# Teaching an Antibody Fv to Fit a Mycobacterial Response Regulator

The target is a response regulator from Mycobacteriaceae, with a CheY-like receiver domain and a DNA-binding domain; the chain shown may be only part of it.

Target sequence: MRCLIVDDSAVFVHAACHLLEHQGVTVVGVASTSEEASLRFAELRPDVTLVDVEFGDESGFDVAEQLHAIAPSAPLILVSTHIADHFAEMIASSPSVGFITKSGLTAEAILDLLGGSVEPQDGDRH

The binder is an antibody Fv, a heavy (H:) and a light (L:) variable domain, numbered sequentially along each chain.

Starting design: VH: QVQLVESGPALVKPTQTLTLTCSFSGFSLSTSNLGASWIRQPPGKALEWLALIYSSDKKRYSSSLKTRLTISKDTSKSQVVLTMTNMDPVDTATYYCARLAIIDEYGHQGLDLWGRGTLVTVSS VL: QPVLTQPPSASGTPGQRVTISCSGSSSNIRYHAVSWYQQVPGTAPKLLIYGNNKRPSGVPDRFSGSKSATSASLAISGLQSEDEADYYCAAKDTIDYDLLVFGGGTKLTVL

In silico complex, binder last:
């Protein structure tokens, strides 16, 4: 899985790259501005793009709209230090697949949100 | 006590504009994570999504029908209104109002409460 | 020509397990959450599954959802006569910002 990270926090980017690469996700690039994000996204054609909602003076929701215009079927995941309730409507109305807190970011969380291995809840489970 | 009730004309002539009102009780659309949606179902056919409106007044429309649709809300009256222009006999359907809820921490949503629907017949 | 394709019908006998499929594409089911709605004849639809596999309060645990690639599935275990209904899948489609697209529906008959 090839991942692009759109985030201007060097501390978060370093930690996320380290964690995700140990979990089998290749971080193919990082973008710290919306212009860089659009260029890197078009160039790298990642399997998934993580977009920070709180992206300097720019909105991660606007970046998600820009990336969507480039490749409408490419999966985008919004990330933030805040919980989803803060942005629930903006997440739901966005072209993104959904949302993961930065503290909950793992390769498993990415795969679960992308629908890689979705188990039935309860029912016939034993 | 939570419910939605659709109201509007049972009969509309071709080319006329349809106006439907959804009256809701037991909740407020000023509550974040909630919204309202309109869905129609022609007799014996599938559900078709028309439009939705969030508590922030953000709106989305079915891409195939968006030039004919307007959705609005009046929070003081606990109402959501759908307007559909240039009605045609193929628009004959039961029209449902439903509550949109953003249900989980990932931003997933669903239509968790539906009205009983109102049949609109388009005929000359 | 619904964007999401369901078999027009399915059937089962009481106590059995029935599965209803929903086929989509990369712009919808592949990456976006699937929901399922039950419509008993003469009534309004009811939310059955959201977020691919989650049940809202009051939905029995014999209803379950799953997804693989561009296909989603609703399973009903311990089939009961009151499960006779139409079932619709739904998802967001990102091509034109259709925040909700329904499948063609599956009529489930309990024999």
């Amino acid at each position: 899985m090839r991942c692009l990270i759109v985030d201007d926090s060097a501390v978060f980017v370093h930690a996320a790259c380290h964690l995700l690469e140990h979990q089998g996700v290749t971080v193919v690039g990082v973008a710290s501005t919306s212009e860089e994000a659009s260029l890197r996204f078009a160039e790298l054609r990642p399997d998934v793009t993580l977009v920070d909602v709180e992206f300097g003076d720019e909105s991660g929701f606007d970046v998600a709209e820009q990336l969507h215009a480039i490749a409408p079927s490419a999966p985008l995941i919004l990330v933030s230090t805040h919980i989803a309730d803060h942005f629930a409507e903006m997440i739901a109305s966005s072209p993104s697949v959904g949302f993961i807190t930065k503290s909950g970011l793992t390769a498993e969380a990415i795969l679960d949100l992308l629908g890689g291995s979705v188990e039935p809840q309860d029912g016939d489970r034993h | 006590q939570v419910q939605l009730v659709e109201s509007g004309p049972a009969l509309v002539k071709p080319t006329q504009t349809l106006t439907l009102t959804c009256s809701f009780s037991g909740f407020s659309l000023s509550t974040s994570n909630l919204g309202a949606s309109w869905i129609r179902q022609p007799p014996g056919k599938a559900l078709e999504w028309l439009a939705l409106i969030y508590s922030s007044d953000k709106k989305r429309y079915s891409s195939s029908l968006k030039t004919r649709l307007t959705i609005s809300k009046d929070t003081s009256k606990s109402q959501v209104v759908l307007t559909m222009t240039n009605m045609d006999p193929v628009d004959t359907a039961t029209y449902y109002c439903a509550r949109l809820a953003i249900i989980d921490e990932y931003g997933h949503q669903g239509l968790d409460l539906w009205g009983r629907g109102t049949l609109v017949t388009v005929s000359s | 020509q619904p964007v999401l394709t369901q078999p027009p019908s399915a059937s089962g006998t009481p106590g059995q397990r029935v599965t209803i499929s929903c086929s989509g594409s990369s712009s919808n089911i592949r990456y976006h959450a699937v929901s399922w709605y039950q419509q008993v004849p003469g009534t309004a639809p009811k939310l059955l599954i959201y977020g691919n596999n989650k049940r809202p309060s009051g939905v029995p645990d014999r209803f379950s959802g799953s997804k693989s690639a561009t296909s989603a599935s609703l399973a009903i275990s311990g089939l009961q006569s009151e499960d006779e209904a139409d079932y619709y899948c739904a998802a967001k489609d990102t091509i034109d910002y259709d925040l909700l697209v329904f499948g063609g529906g599956t009529k489930l008959t309990v024999l």

The site joins a helix (Asp85 to Ala92), the loop after it (Ser93 to Val97), and a later loop (Gly115 to Gly123). In the starting design, the heavy chain mostly covers the helix. The light chain reaches Glu65, His68 and both loops.

Structures and binding outcomes alike are computed by a structure prediction model; none is measured. Each candidate is compared with the template, the best design so far.

## H:S55R

H:Ser55, in CDR-H2, hydrogen-bonds to target Glu89. What does H:S55R do to the binding of the binder?

It is predicted to impair it. The model finds no settled position for the arginine, so the contacts don't explain the loss. Opposite charge near Glu89 is evidently not enough. The template stays.

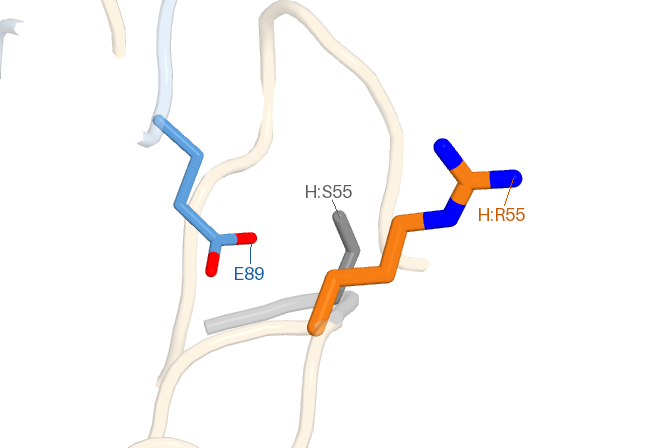
Close-up of H:S55R near target Glu89, with the old side chain gray, the new one orange and the target's residues blue. Throughout, dashed lines are the polar contacts of just the one model drawn; the description keeps to bonds found in a majority of the models.

## H:I102L with L:R30Y

H:Ile102, in CDR-H3, lies against target Ala88, Glu89 and Ala92; L:Arg30, in CDR-L1, only grazes Leu114. Would changing both likely compromise the hold on the target?

Yes, and by a large margin, the model expects. Neither new residue settles into a reliable position, and the pair cannot be separated, so the cause stays open. The template is unchanged.

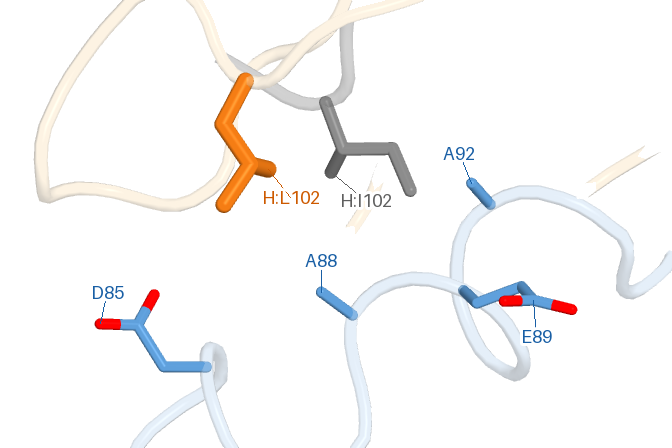
Close-up of H:I102L, laid onto the earlier design's pose, near target Asp85, Ala88, Glu89 and Ala92.

## L:Y31L

L:Tyr31, in CDR-L1, rests on target Pro75, Val97 and Leu114. What is the expected outcome of L:Y31L relative to the template?

Binding is likely impaired, and heavily. Leucine is greasy too, but it is given no dependable placement. Perhaps the site needs the larger aromatic ring. The template stays.

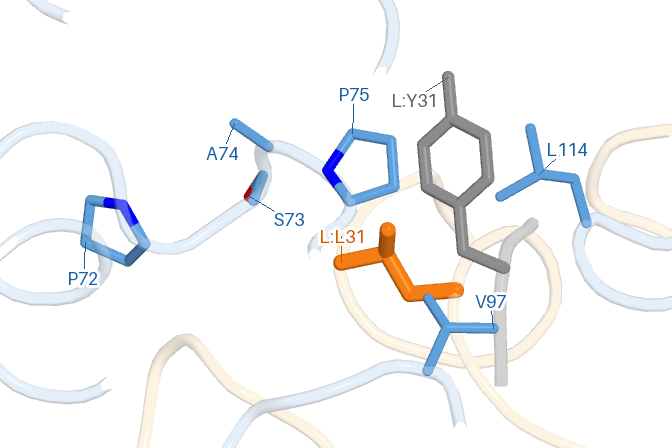
Close-up of L:Y31L, laid onto the earlier design's pose, near target Pro72, Ser73, Ala74, Pro75, Val97 and Leu114.

## L:H32R

L:His32, next door in CDR-L1, touches only target Val97. Will the target be bound less tightly after L:H32R?

No, more tightly, by prediction. The arginine side chain hydrogen-bonds to the backbone of Pro95 and Ser96 and still lies against Val97. Those added polar contacts probably outweigh a few small ones lost elsewhere in the light chain. L:H32R is carried forward in the new template.

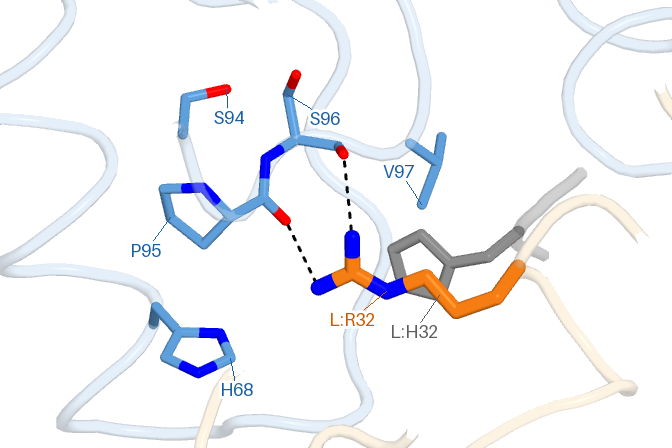
Close-up of L:H32R near target His68, Ser94, Pro95, Ser96 and Val97.

## H:Q109I

H:Gln109, in CDR-H3, hydrogen-bonds through its side chain to the backbone of target Ala92 and rests on that residue. Is the H:Q109I candidate predicted to improve on the template?

Yes, an improvement, and it becomes the template. Yet the isoleucine has only a marginal contact with Ala92, and the hydrogen bond is gone. L:Tyr97 now reaches Ser93, but the contacts alone don't account for the gain.

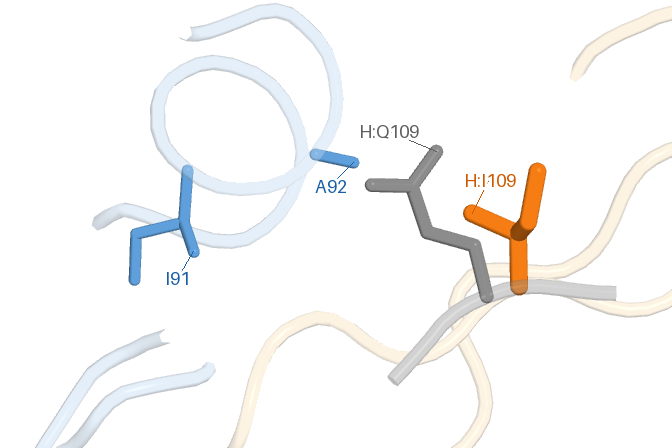
Close-up of H:Q109I near target Ile91 and Ala92.

## L:K92R

L:Lys92, in CDR-L3, hydrogen-bonds through its side chain to the backbone of target Ala92. What does L:K92R do to the binding?

It is predicted to leave it about the same. Arginine makes the same hydrogen bond, which fits a swap between two long, positively charged side chains. The template is kept.

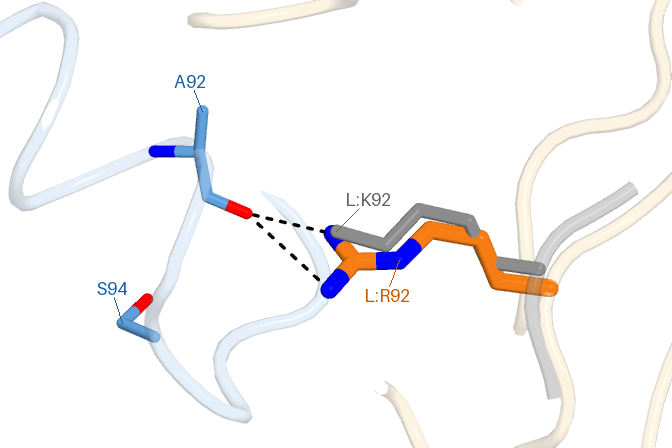
Close-up of L:K92R near target Ala92 and Ser94.

## H:Y54F with H:S56N

Both positions are in CDR-H2. H:Tyr54 lies against target Glu89, Ala92 and Ser93; H:Ser56 hydrogen-bonds to Glu89 through both backbone and side chain. Would the double substitution likely compromise the hold?

Yes, according to the model. Phenylalanine keeps all three of tyrosine's contacts, while asparagine merely rests on Glu89, without either hydrogen bond. The pose also shifts, and L:Ile95 loses its contacts with His68 and Pro72. The lost hydrogen bonds may matter, but this pair alone cannot prove it. The template stays.

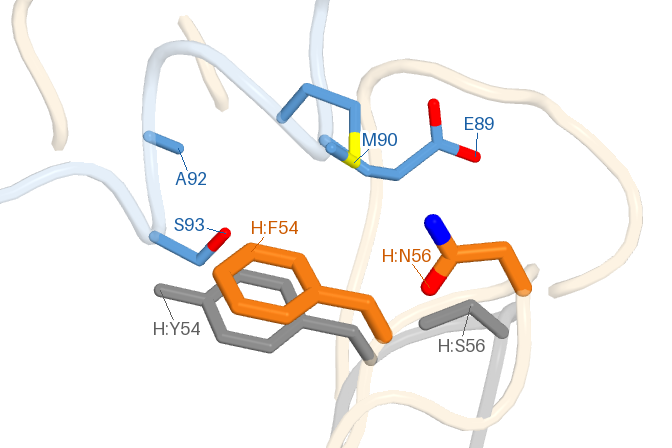
Close-up of H:Y54F and H:S56N near target Glu89, Met90, Ala92 and Ser93.

## H:Y54L

H:Tyr54 again, touching target Glu89, Ala92 and Ser93. What is the expected outcome of H:Y54L relative to the template?

Binding is likely impaired. Leucine reaches only Glu89, and L:Tyr97 loses its hydrogen bond to Glu65. The smaller, non-aromatic side chain probably covers too little of the surface. The template holds.

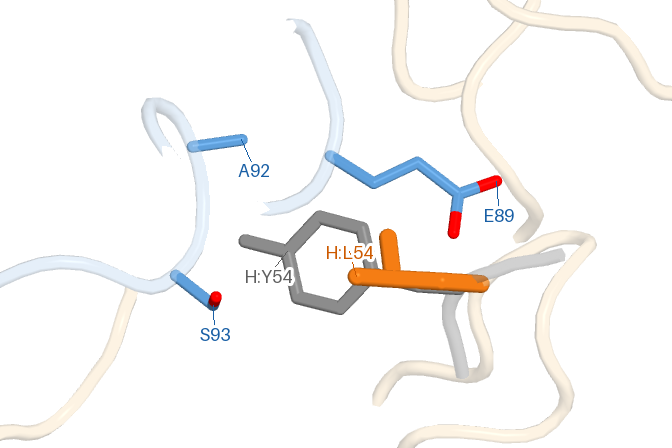
Close-up of H:Y54L near target Glu89, Ala92 and Ser93.

## H:S56K

H:Ser56 still hydrogen-bonds twice to target Glu89, by backbone and by side chain. Will the target be bound less tightly after H:S56K?

Yes, less tightly, by prediction. The backbone hydrogen bond survives, but the lysine side chain only rests on Glu89, and the pose shifts. A long side chain seems a poor replacement for a small one here, even with a charge opposite to glutamate's. The template is unchanged.

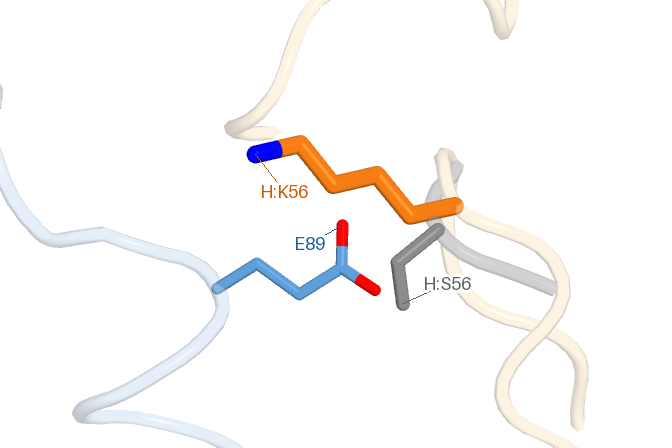
Close-up of H:S56K near target Glu89.

## H:E105P with L:K92R

H:Glu105, in CDR-H3, makes only slight contact with target Ala84 and Phe99; L:Lys92 hydrogen-bonds to the backbone of Ala92. Is the candidate with both substitutions predicted to improve on the template?

Yes, an improvement, and both substitutions are carried forward. H:Pro105 now lies against Ile83, as does H:Tyr106, while L:Arg92 keeps the old hydrogen bond. Since L:K92R alone made little difference in this same template, H:E105P probably brings most of the gain, perhaps by placing a nonpolar residue beside Ile83.

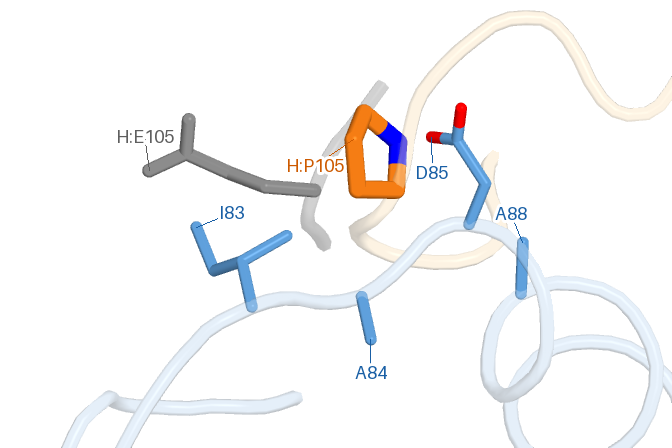
Close-up of H:E105P near target Ile83, Ala84, Asp85 and Ala88.

## H:Y54F

H:Tyr54 now rests on target Glu89 and Ser93. What does H:Y54F, made alone, do to the binding?

It is predicted to leave it about the same. Phenylalanine touches the same two residues, and small gains and losses appear elsewhere. The aromatic ring seems to matter more than the hydroxyl. The template stays.

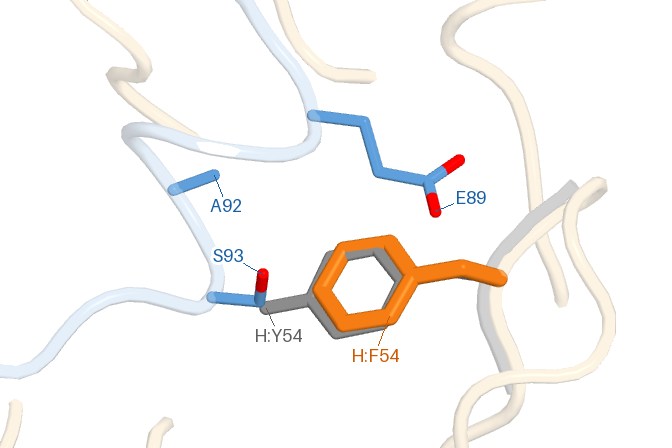
Close-up of H:Y54F near target Glu89, Ala92 and Ser93.

## H:S56N

H:Ser56 keeps its paired hydrogen bonds to target Glu89. Would H:S56N, on its own, likely compromise the hold?

Yes, the model suggests. Asparagine retains the backbone hydrogen bond but not the side-chain one, and H:Lys58 loses its hydrogen bond to Ser93. Even a modest increase in size appears unwelcome. The template is kept.

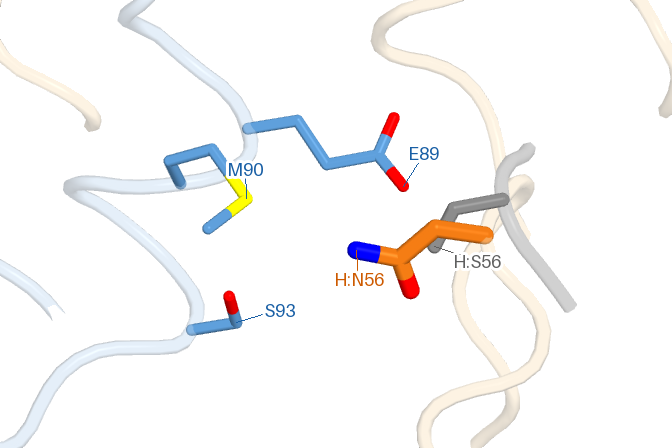
Close-up of H:S56N near target Glu89, Met90 and Ser93.

## H:Y54F with H:Y106N

H:Tyr54 rests on target Glu89 and Ser93; H:Tyr106, in CDR-H3, lies against Ile83 and Phe99. What is the expected outcome of changing both?

Binding is likely impaired relative to the template, which stays. H:Phe54 keeps its contacts, but H:Asn106 makes only faint ones with Ile91 and Phe99, and H:Pro105 leaves Ile83. As H:Y54F alone was neutral, H:Y106N is the likelier culprit: a small polar side chain replaces an aromatic one beside hydrophobic residues.

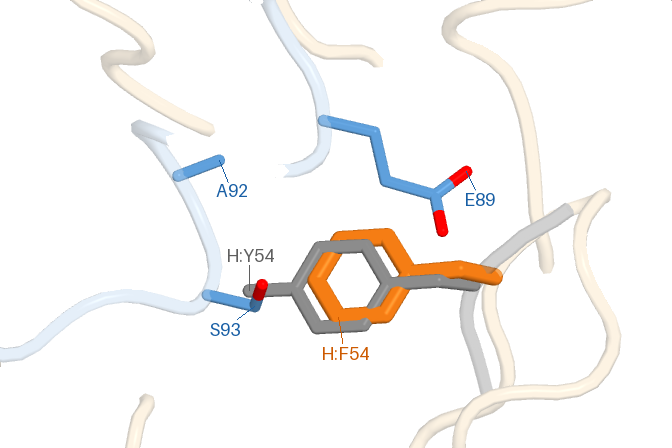
Close-up of H:Y54F near target Glu89, Ala92 and Ser93.

## L:T94N

L:Thr94, in CDR-L3, has only light contact with target His68 and Pro72. Will the target be bound less tightly after L:T94N?

Yes, far less tightly, by prediction. Asparagine makes the same light contacts, though H:Pro105 and H:Tyr106 both move off Ile83. The contacts don't explain so large a drop. The template is unchanged.

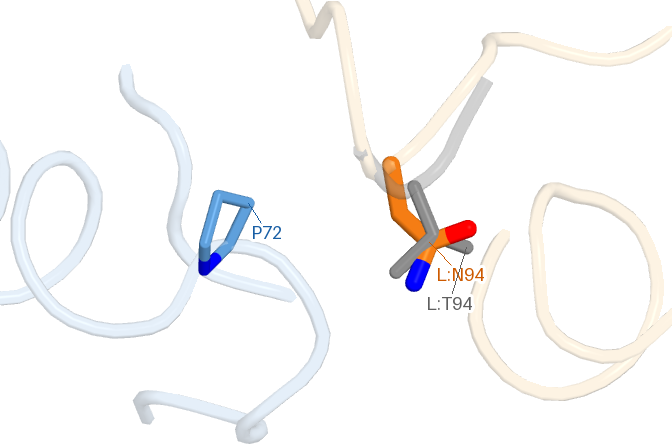
Close-up of L:T94N near target Pro72.

## H:Y106N with L:Y97P

H:Tyr106 lies against target Ile83 and Phe99; L:Tyr97, in CDR-L3, covers His68, Ser93, Ser94 and Pro95. Is this double candidate predicted to improve on the template?

No, a step backward. H:Asn106 is left with marginal contacts, and L:Pro97 touches only Pro95. Two aromatic side chains are lost at once, which probably hurts, but their shares cannot be separated. The template stays.

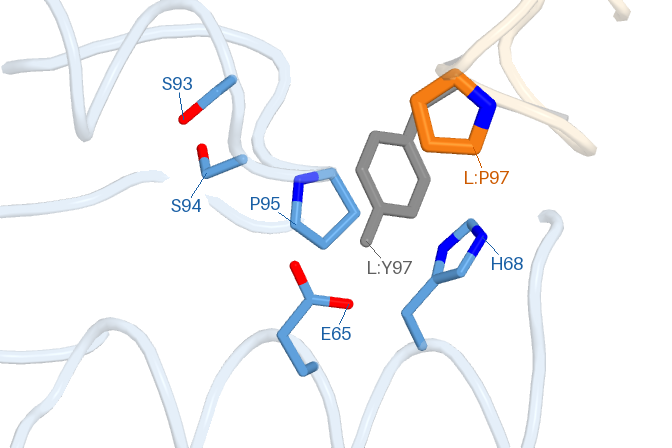
Close-up of L:Y97P near target Glu65, His68, Ser93, Ser94 and Pro95.

## H:Y106N with H:H108R

H:Tyr106 holds its place against target Ile83 and Phe99, while H:His108, also in CDR-H3, has no steady contact. What does this pair of substitutions do to the binding?

It is predicted to impair it. H:Asn106 moves to Leu113, H:Arg108 only skims Asp112 and Leu113, and the pose shifts. Losing the aromatic ring again fits the result, though the arginine's part is unknown. The template is kept.

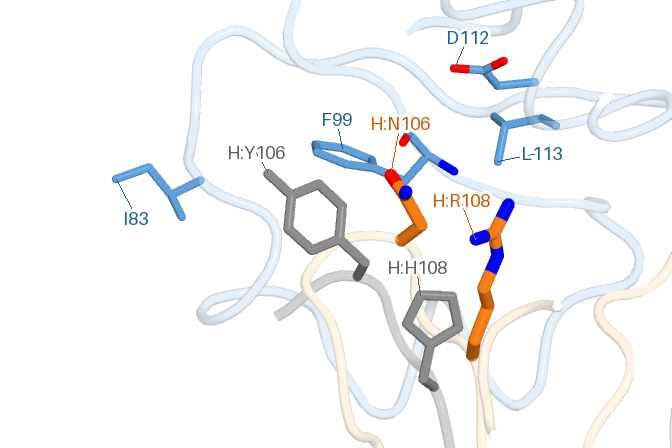
Close-up of H:Y106N and H:H108R near target Ile83, Phe99, Asp112 and Leu113.

## H:S56N with H:R60Y

H:Ser56 hydrogen-bonds to target Glu89 by backbone and side chain; H:Arg60, also in CDR-H2, hydrogen-bonds through its side chain to the backbone of Ser93. Would changing both likely compromise the hold?

Yes, severely, the model expects. Neither new residue gets a trustworthy position. H:S56N alone cost less, so H:R60Y may add to the damage, perhaps because tyrosine lacks arginine's charge and length. The template stands.

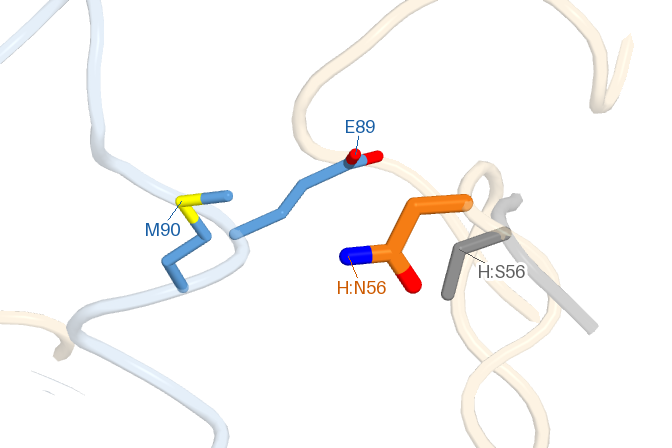
Close-up of H:S56N near target Glu89 and Met90.

## The overall best design

The best design carries L:H32R, H:Q109I, H:E105P and L:K92R, and is predicted to bind far better than the starting design.

Final design: VH: QVQLVESGPALVKPTQTLTLTCSFSGFSLSTSNLGASWIRQPPGKALEWLALIYSSDKKRYSSSLKTRLTISKDTSKSQVVLTMTNMDPVDTATYYCARLAIIDPYGHIGLDLWGRGTLVTVSS VL: QPVLTQPPSASGTPGQRVTISCSGSSSNIRYRAVSWYQQVPGTAPKLLIYGNNKRPSGVPDRFSGSKSATSASLAISGLQSEDEADYYCAARDTIDYDLLVFGGGTKLTVL

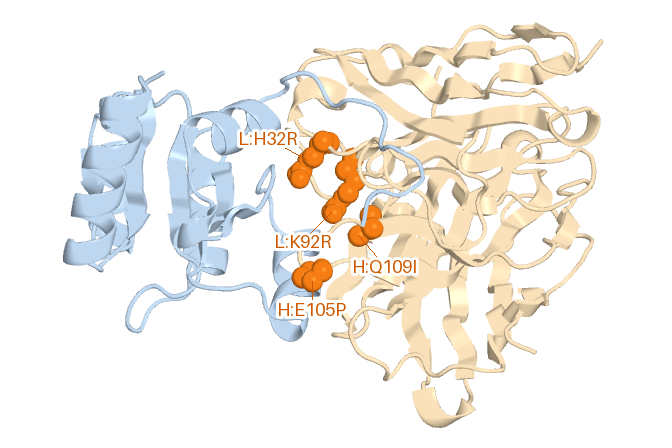
The whole final complex, with the target pale blue, the binder pale orange, and the side chains that differ from the start shown as orange spheres.

## What this target wants from a binder

Along the helix, the predictions favor a small serine at H:56, hydrogen-bonded to target Glu89; asparagine and lysine both fare worse there. H:55 likewise did not accept arginine. H:54 wants an aromatic ring, tyrosine or phenylalanine, rather than leucine. Keeping H:Arg60 and H:Ile102 looks prudent, though each was changed only alongside another residue.

Near Ile83 and Phe99, the predictions favor an aromatic residue at H:106 and probably proline at H:105. Asparagine at H:106 appears in three weaker candidates, always with a partner. Isoleucine at H:109 is favored for reasons the contacts leave unclear.

On the light chain, L:31 wants tyrosine rather than leucine, and L:32 an arginine that can reach the loop backbone at Ser96. L:92 accepts either lysine or arginine. L:Thr94 is best left alone, even without a clear reason, and L:Tyr97 is probably worth keeping for its broad contact.

Above all, avoid trading aromatic contacts for small or polar side chains, and don't count on added positive charge near Glu89 to make up for a poor fit.